How does a small helical protein grip a surface that mixes oily and aromatic side chains with acidic loops? It has to cover the nonpolar patches while offering nearby polar groups something in return for the water they lose. That is the problem posed by immunity protein 8 of a polymorphic toxin system from Alphaproteobacteria.

The target sequence, possibly one domain of the protein: MKAEVKQYSMVGGEFSSYWPDDVTDFCIGADVTVGPEGVPGGDIFSFQVCTPRWLAHSAGGKPCFIRHTILMDEYDEDVLKSTVRKLVENTTGNSWEEIAKKLARYMFWEFEDYQA

The starting design, a 94-residue minibinder: PSRQELIDQYKFVNKFYGEVFNKALMLLNMTIDDDIYDGLLEVMHELRVIRIFLERVKNDLDSPNVDVEGYYEQLNRYREQLEEILEWVERAAQ

A model of the two together, with the target as the first chain:
């Protein structure tokens, strides 16, 4: 079974009308709908896209763990989308749940069962 | 409320949803506190319900038969829920 990107969306906005004030200093939230290849629909996986400069001042100069994030030097809609597509196209499994758990290593799966 | 008032309220609540969701997601991505993480999973579930409703309103805004009053009232209830979620997330982030 192979995974396929169905749709991208920006949280609270639209990619078509978004441009950061500073392409080297931004953080946005985004969703991707991913499902089985050739089957309509899918599950939503959420992630943030940010720059090292944004992270540096957001963390206040302290070490931190960070999950579900694409790190890139400058804002580029096509690059962030292609980065997600490459992850999705490289993810296979024997079931949708297996694929979704693999994707959950990189993005927040909307149906994630939390574990301590 | 008029159709235009519904459209304006939808735009406001959808933008506010995005702000709250992004703050919750940022904390989810960075927290190492298991209790905060578990609380955020419940927040993300609540936000998913709101997102599904917002998508329904968006798709129905052009319909001549749209339930303007019903959608407007529910948008106000979800706006209040978003205010509560934001308060919780902001306290959890401190």

Every structure and binding outcome here is a computer prediction, not a measurement. Each step makes one or more substitutions in the running best, the most favorable binder so far. Target residues are always marked as such, and all others are the binder's.

## Step 1: Positions 19, 26 and 41

What do E19D, M26L and L41K do together? They are predicted to strengthen binding, and all carry forward. In helix 2, K41 keeps leucine's contact with target F108 and adds a salt bridge to target D113, pairing a greasy stem with a charged tip. In helix 1, L26 meets target W54 as methionine did, while position 19 has no lasting contact. No single substitution can take the credit.

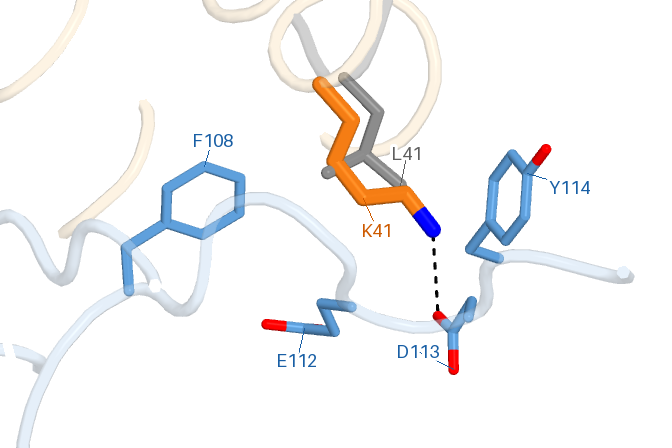
L41K beside target F108 and D113, with the old side chain gray, the new one orange and target residues blue. In every panel, a dashed line is a polar contact in that particular model; the discussion ignores those that don't recur across predictions.

## Step 2: Rearranging aromatics

How do Y17R, L26W, L28N and Y37I fare? Predicted binding is reduced, so they are dropped. W26 reaches more of the target, but N28 gives up leucine's packing on target F108, and I37 loses tyrosine's contacts with target R67 and E112. Position 17 had little contact to lose. The losses plausibly outweigh anything the tryptophan adds.

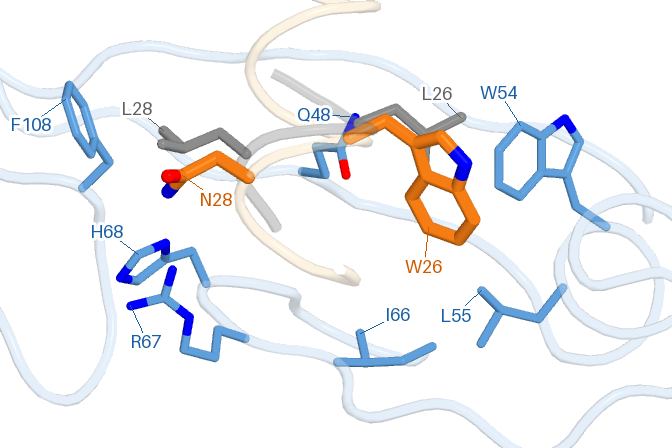
L26W and L28N with target Q48, W54, L55 and F108.

## Step 3: A ring at 25

What about L25F alone? It is predicted to strengthen binding and joins the running best. Leucine in this helix 1 position touches target F47 and Q48; phenylalanine keeps both and extends to target S46, H68 and F108. The broad ring appears to fill this partly aromatic patch more fully.

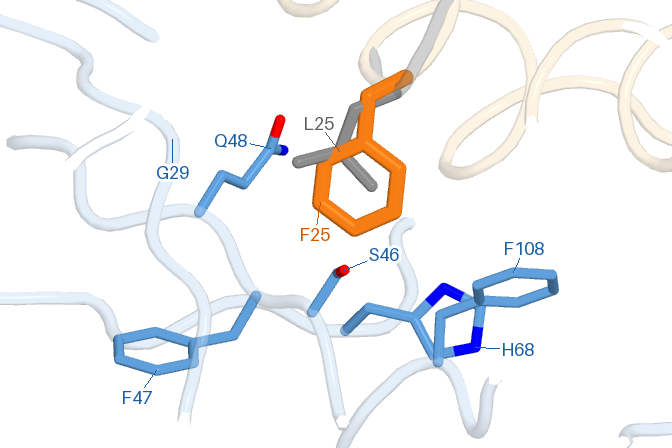
L25F among target S46, F47, Q48, H68 and F108.

## Step 4: Size and backbone shape

What happens with L26F, L28G, M44L and K58P? Predicted binding falls sharply, and the running best stands. F26 gains neighbors and L44 still meets target F108, but G28 has no side chain to pack there, and P58 loses the salt bridge to target E14. Glycine and proline can also destabilize helices, which may contribute.

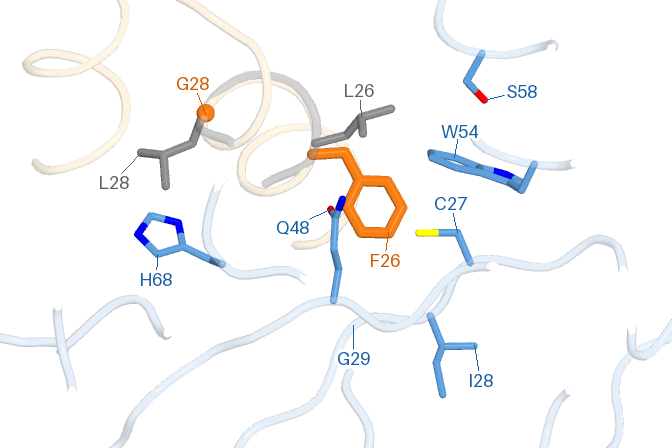
L26F and L28G with target Q48, W54 and H68.

## Step 5: Polar groups in helix 1

Where do F25N, L26S and K41R take the design? They are predicted to weaken binding greatly and are discarded. R41 retains the salt bridge to target D113, but N25 only grazes target F47 and Q48, and S26 hardly reaches target W54. Small polar side chains probably leave this aromatic surface poorly covered.

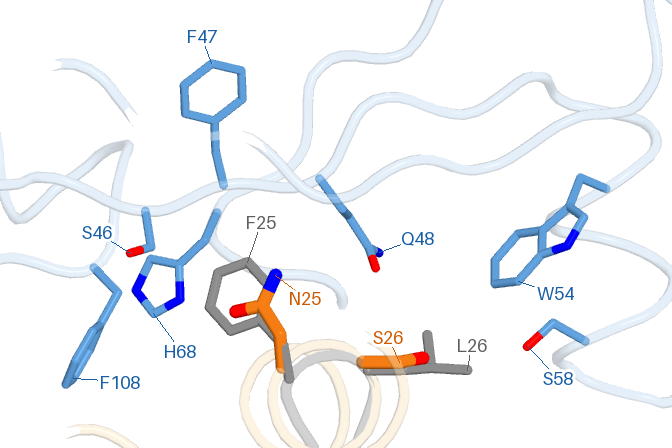
F25N and L26S with target F47, Q48, W54 and F108.

## Step 6: Charge at 41

Does K41I make a difference? Predicted binding is essentially unchanged, and K41 stays. Isoleucine rests against target F108 but cannot form lysine's salt bridge with target D113. That bridge looks dispensable here, a reason not to credit it with the gain in step 1.

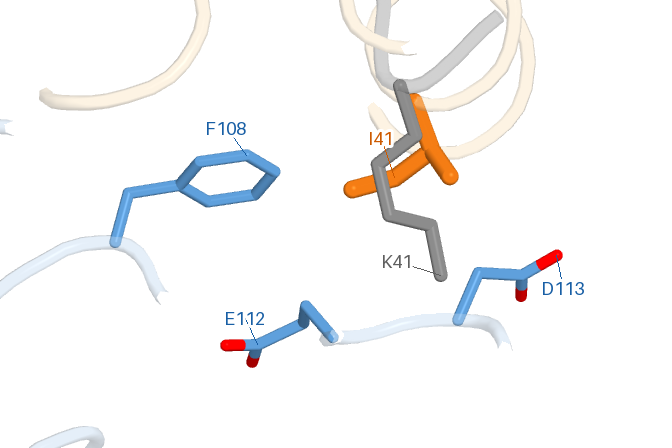
K41I beside target F108, E112 and D113.

## Step 7: Charge at 58

And K58N, farther along helix 2? Predicted binding holds about level, so lysine is retained. The salt bridge to target E14 disappears and asparagine finds no lasting partner. Such pairs often add little, perhaps because water serves both charges nearly as well.

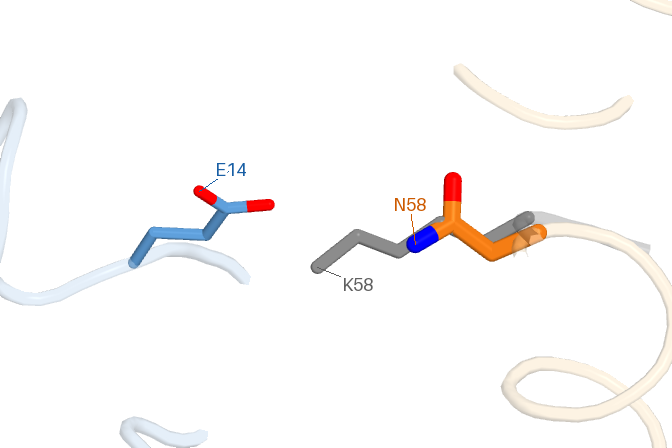
K58N with target E14.

## Step 8: Across the helices

What comes of F21K, L40A, V49P and R77E? Predicted binding is improved, giving a new running best. In helix 1, K21 preserves phenylalanine's contact with target V11 and adds a salt bridge to target D31. Positions 40 and 49 in helix 2 and 77 in helix 3 make no lasting target contact before or after. The bridge is a tempting explanation, but indirect effects of the other substitutions cannot be separated from it.

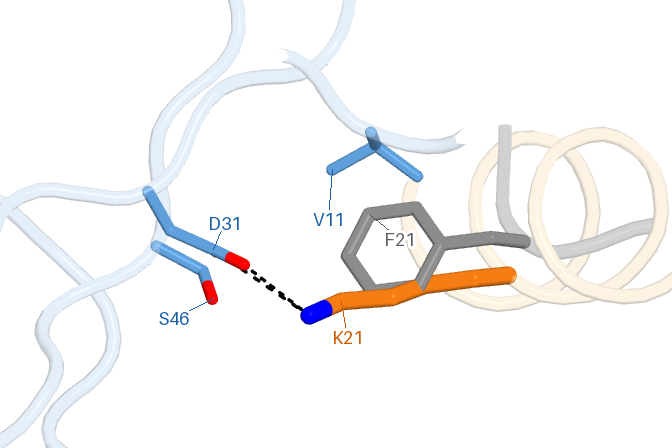
F21K with target V11, D31 and S46.

## Step 9: Along the binding face

How does the binder respond to N22S, N29K, M44F and R51M? Predicted binding drops steeply, and none is kept. K29 holds its backbone pairing with target R67 but loses asparagine's hydrogen bond to target H68. M51 forfeits the salt bridge to target E110, S22 only brushes target V11, and F44 remains on target F108. The lost polar contacts are plausible causes, along with L26 leaving target W54.

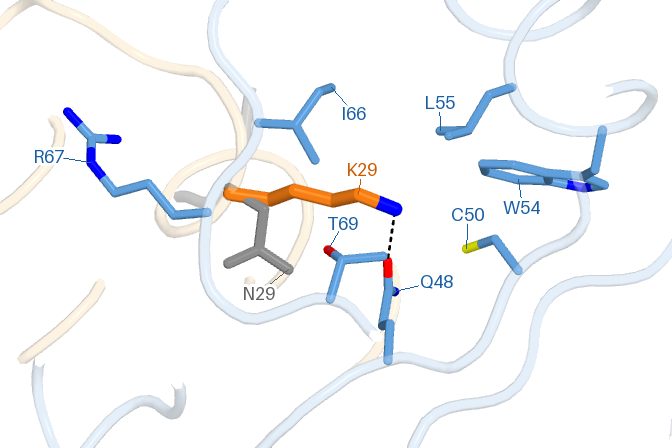
N29K with target Q48, I66, R67 and T69.

## Step 10: Smaller side chains

What follows from L28G, R51K and K58A? They are predicted to weaken binding and are set aside. G28 keeps its backbone hydrogen bond to target R67 but no longer covers target H68 and F108. K51, though still positive, loses target I44 and E110. A58 drops the bridge to target E14, but that mattered little in step 7, so suspicion falls on positions 28 and 51.

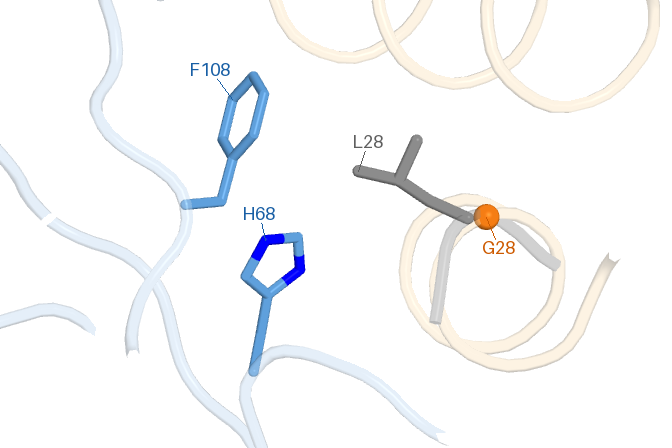
L28G beside target H68 and F108.

## Step 11: Methionine at 48

Does R48M shift the prediction? Binding is expected to stay about the same, and R48 remains. Methionine loses the salt bridge to target E110, yet still lies against target E110 and F111 and also reaches target Y114. Packing by a long side chain may be enough at this helix 2 position.

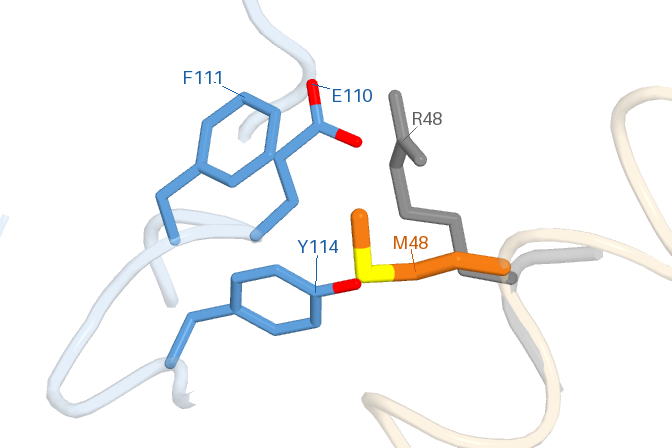
R48M with target E110, F111 and Y114.

## Step 12: Leucine at 25

What does the reversal F25L do now? Predicted binding is roughly unchanged, and F25 stays. Of the ring's partners, leucine keeps only target S46. Meanwhile N22 gains hydrogen bonds to the target backbone, and Y37 to target E112. These may compensate, suggesting that the advantage seen in step 3 depends on the surrounding sequence.

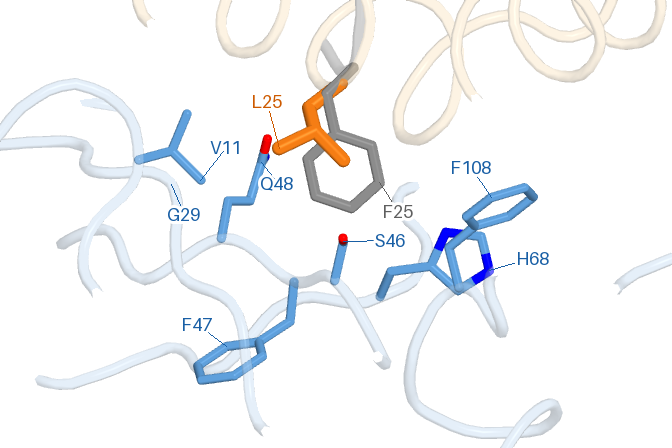
F25L among target S46, F47, Q48, H68 and F108.

## Step 13: Basic residues in helix 2

How do Y37K, K41R and H45R suit this surface? Predicted binding is reduced, leaving the running best in place. Both arginines pair with target D113, but K37 and R41 sit close to positively charged target R67. R45 also loses histidine's hydrogen bonds to the backbone of target E110 and E112. Repulsion and lost hydrogen bonds may outweigh the attraction of the acidic loop.

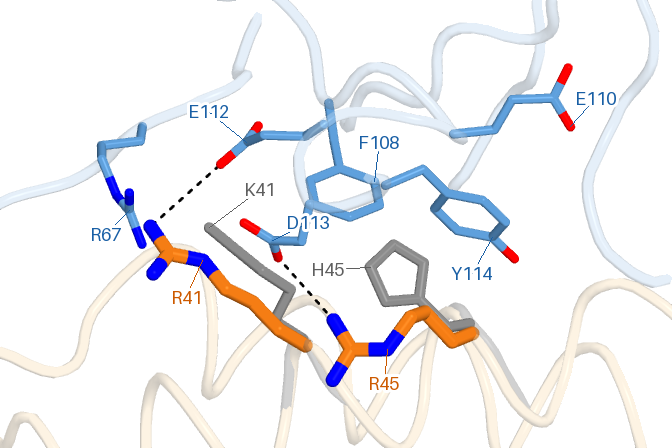
K41R and H45R with target R67, E112, D113 and Y114.

## Step 14: Histidine at 21

What is the effect of K21H? There is no appreciable change in predicted binding, so K21 is kept. Histidine touches target V11 without bridging to target D31, while N14 and Y17 pick up contacts nearby. The salt bridge from step 8 therefore seems replaceable.

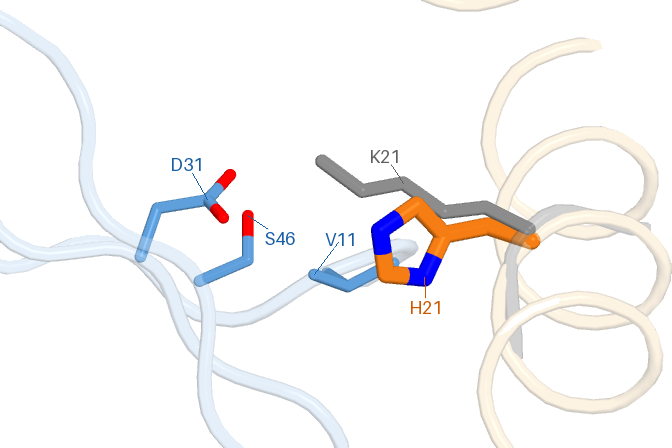
K21H with target V11, D31 and S46.

## Step 15: A longer amide

Does the extra methylene of N22Q matter? It is predicted to weaken binding, and asparagine stays. Glutamine trades packing against target V11 for a hydrogen bond to the backbone of target G29. The shorter amide apparently fits this part of helix 1 better; a new hydrogen bond need not be a net gain.

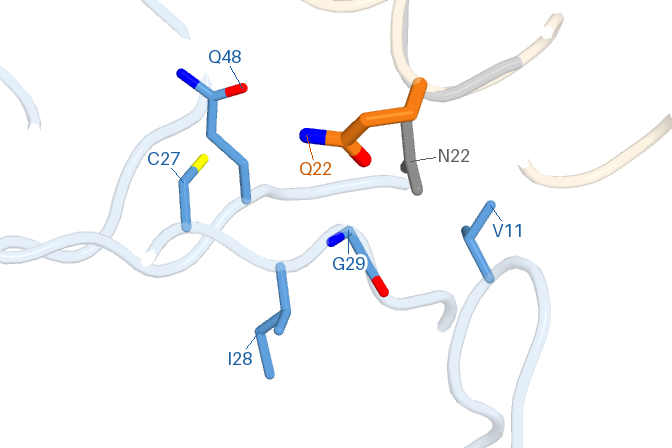
N22Q with target V11 and G29.

## Step 16: Positions 14, 22 and 58

What about N14H, N22I and K58R? Predicted binding declines, and the set is rejected. I22 still meets target V11, H14 loses a glancing touch on target G12, and R58 does not maintain the bridge to target E14. Since that bridge seemed expendable, the contacts do not explain the decline.

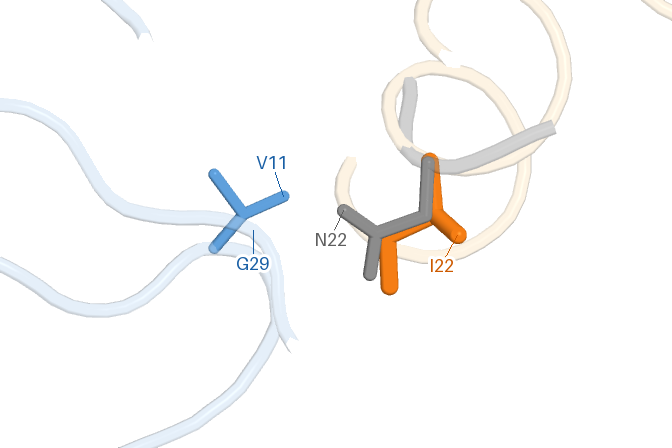
N22I beside target V11 and G29.

## Step 17: Reshaping helix 1

How do N14F, F25V and N29Q perform? Predicted binding is greatly reduced, so none carries forward. F14 settles against target G12, but V25 retains only target Q48. Like lysine in step 9, Q29 leaves target H68 for target I66 and T69, and L26 again loses target W54. A longer residue at 29 may displace this stretch of helix, though neither step isolates it.

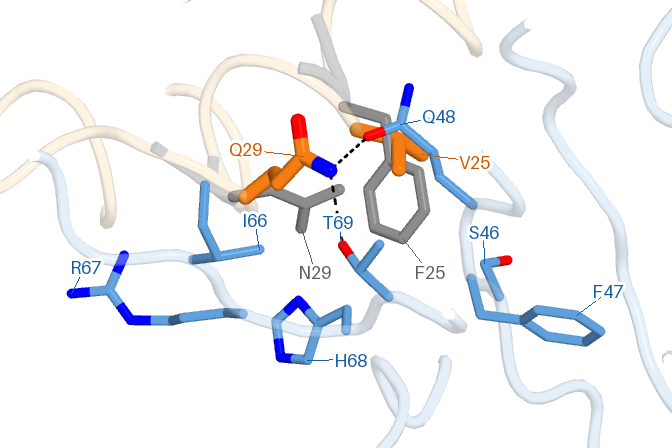
N29Q and F25V with target Q48, I66, H68 and T69.

## Step 18: Rings and charges

What results from K21R, L26H, M30Y and R51K? They are predicted to weaken binding substantially, and the running best holds. R21 keeps lysine's partners, but H26 loses target W54 and Y30 exchanges target L55 for target I66. K51 abandons target I44 and E110 to pair with target D31. Poorer packing on the target helix and the loss of arginine could both contribute.

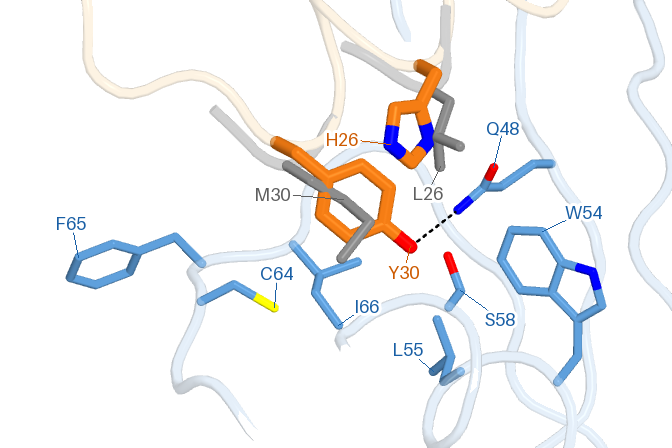
M30Y and L26H with target W54, L55, S58, C64 and I66.

## What the predictions favor

The overall best design comes from step 8 and is predicted to bind far better than the start. It carries E19D, F21K, L25F, M26L, L40A, L41K, V49P and R77E, and its interface is modelled with confidence.

Its sequence: PSRQELIDQYKFVNKFYGDVKNKAFLLLNMTIDDDIYDGAKEVMHELRPIRIFLERVKNDLDSPNVDVEGYYEQLNEYREQLEEILEWVERAAQ

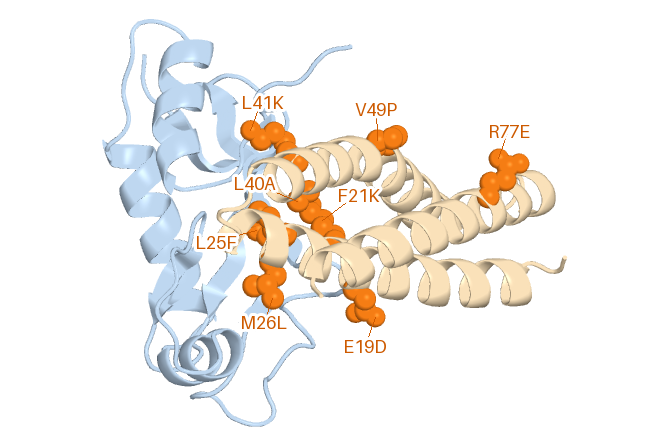
The final complex, with the target pale blue, the binder pale orange and side chains that differ from the start as orange spheres.

In helix 1, the predictions favor hydrophobic packing around a short amide. Position 25 suits phenylalanine, with leucine comparable in the final background. L26 covers target W54, L28 covers target H68 and F108, and M30 meets target L55 and C64. Among them, N29 hydrogen-bonds to target Q48, H68 and the backbone of target R67. Asparagine is also preferred at 22, beside target V11.

In helix 2, the favored arrangement puts Y37 against target R67, M44 on target F108, H45 along the acidic loop, and R51 against target I44 and E110, although these positions were only changed in groups. The salt bridges at 21, 41, 48 and 58 can each be given up at little predicted cost.

The predictions argue against small or polar replacements at 25, 26 and 28, longer side chains at 29, lysine at 51, and extra positive charge near target R67. Those warnings also rest on combined substitutions, but together they point to close packing and well-placed hydrogen bonds over additional charge pairs.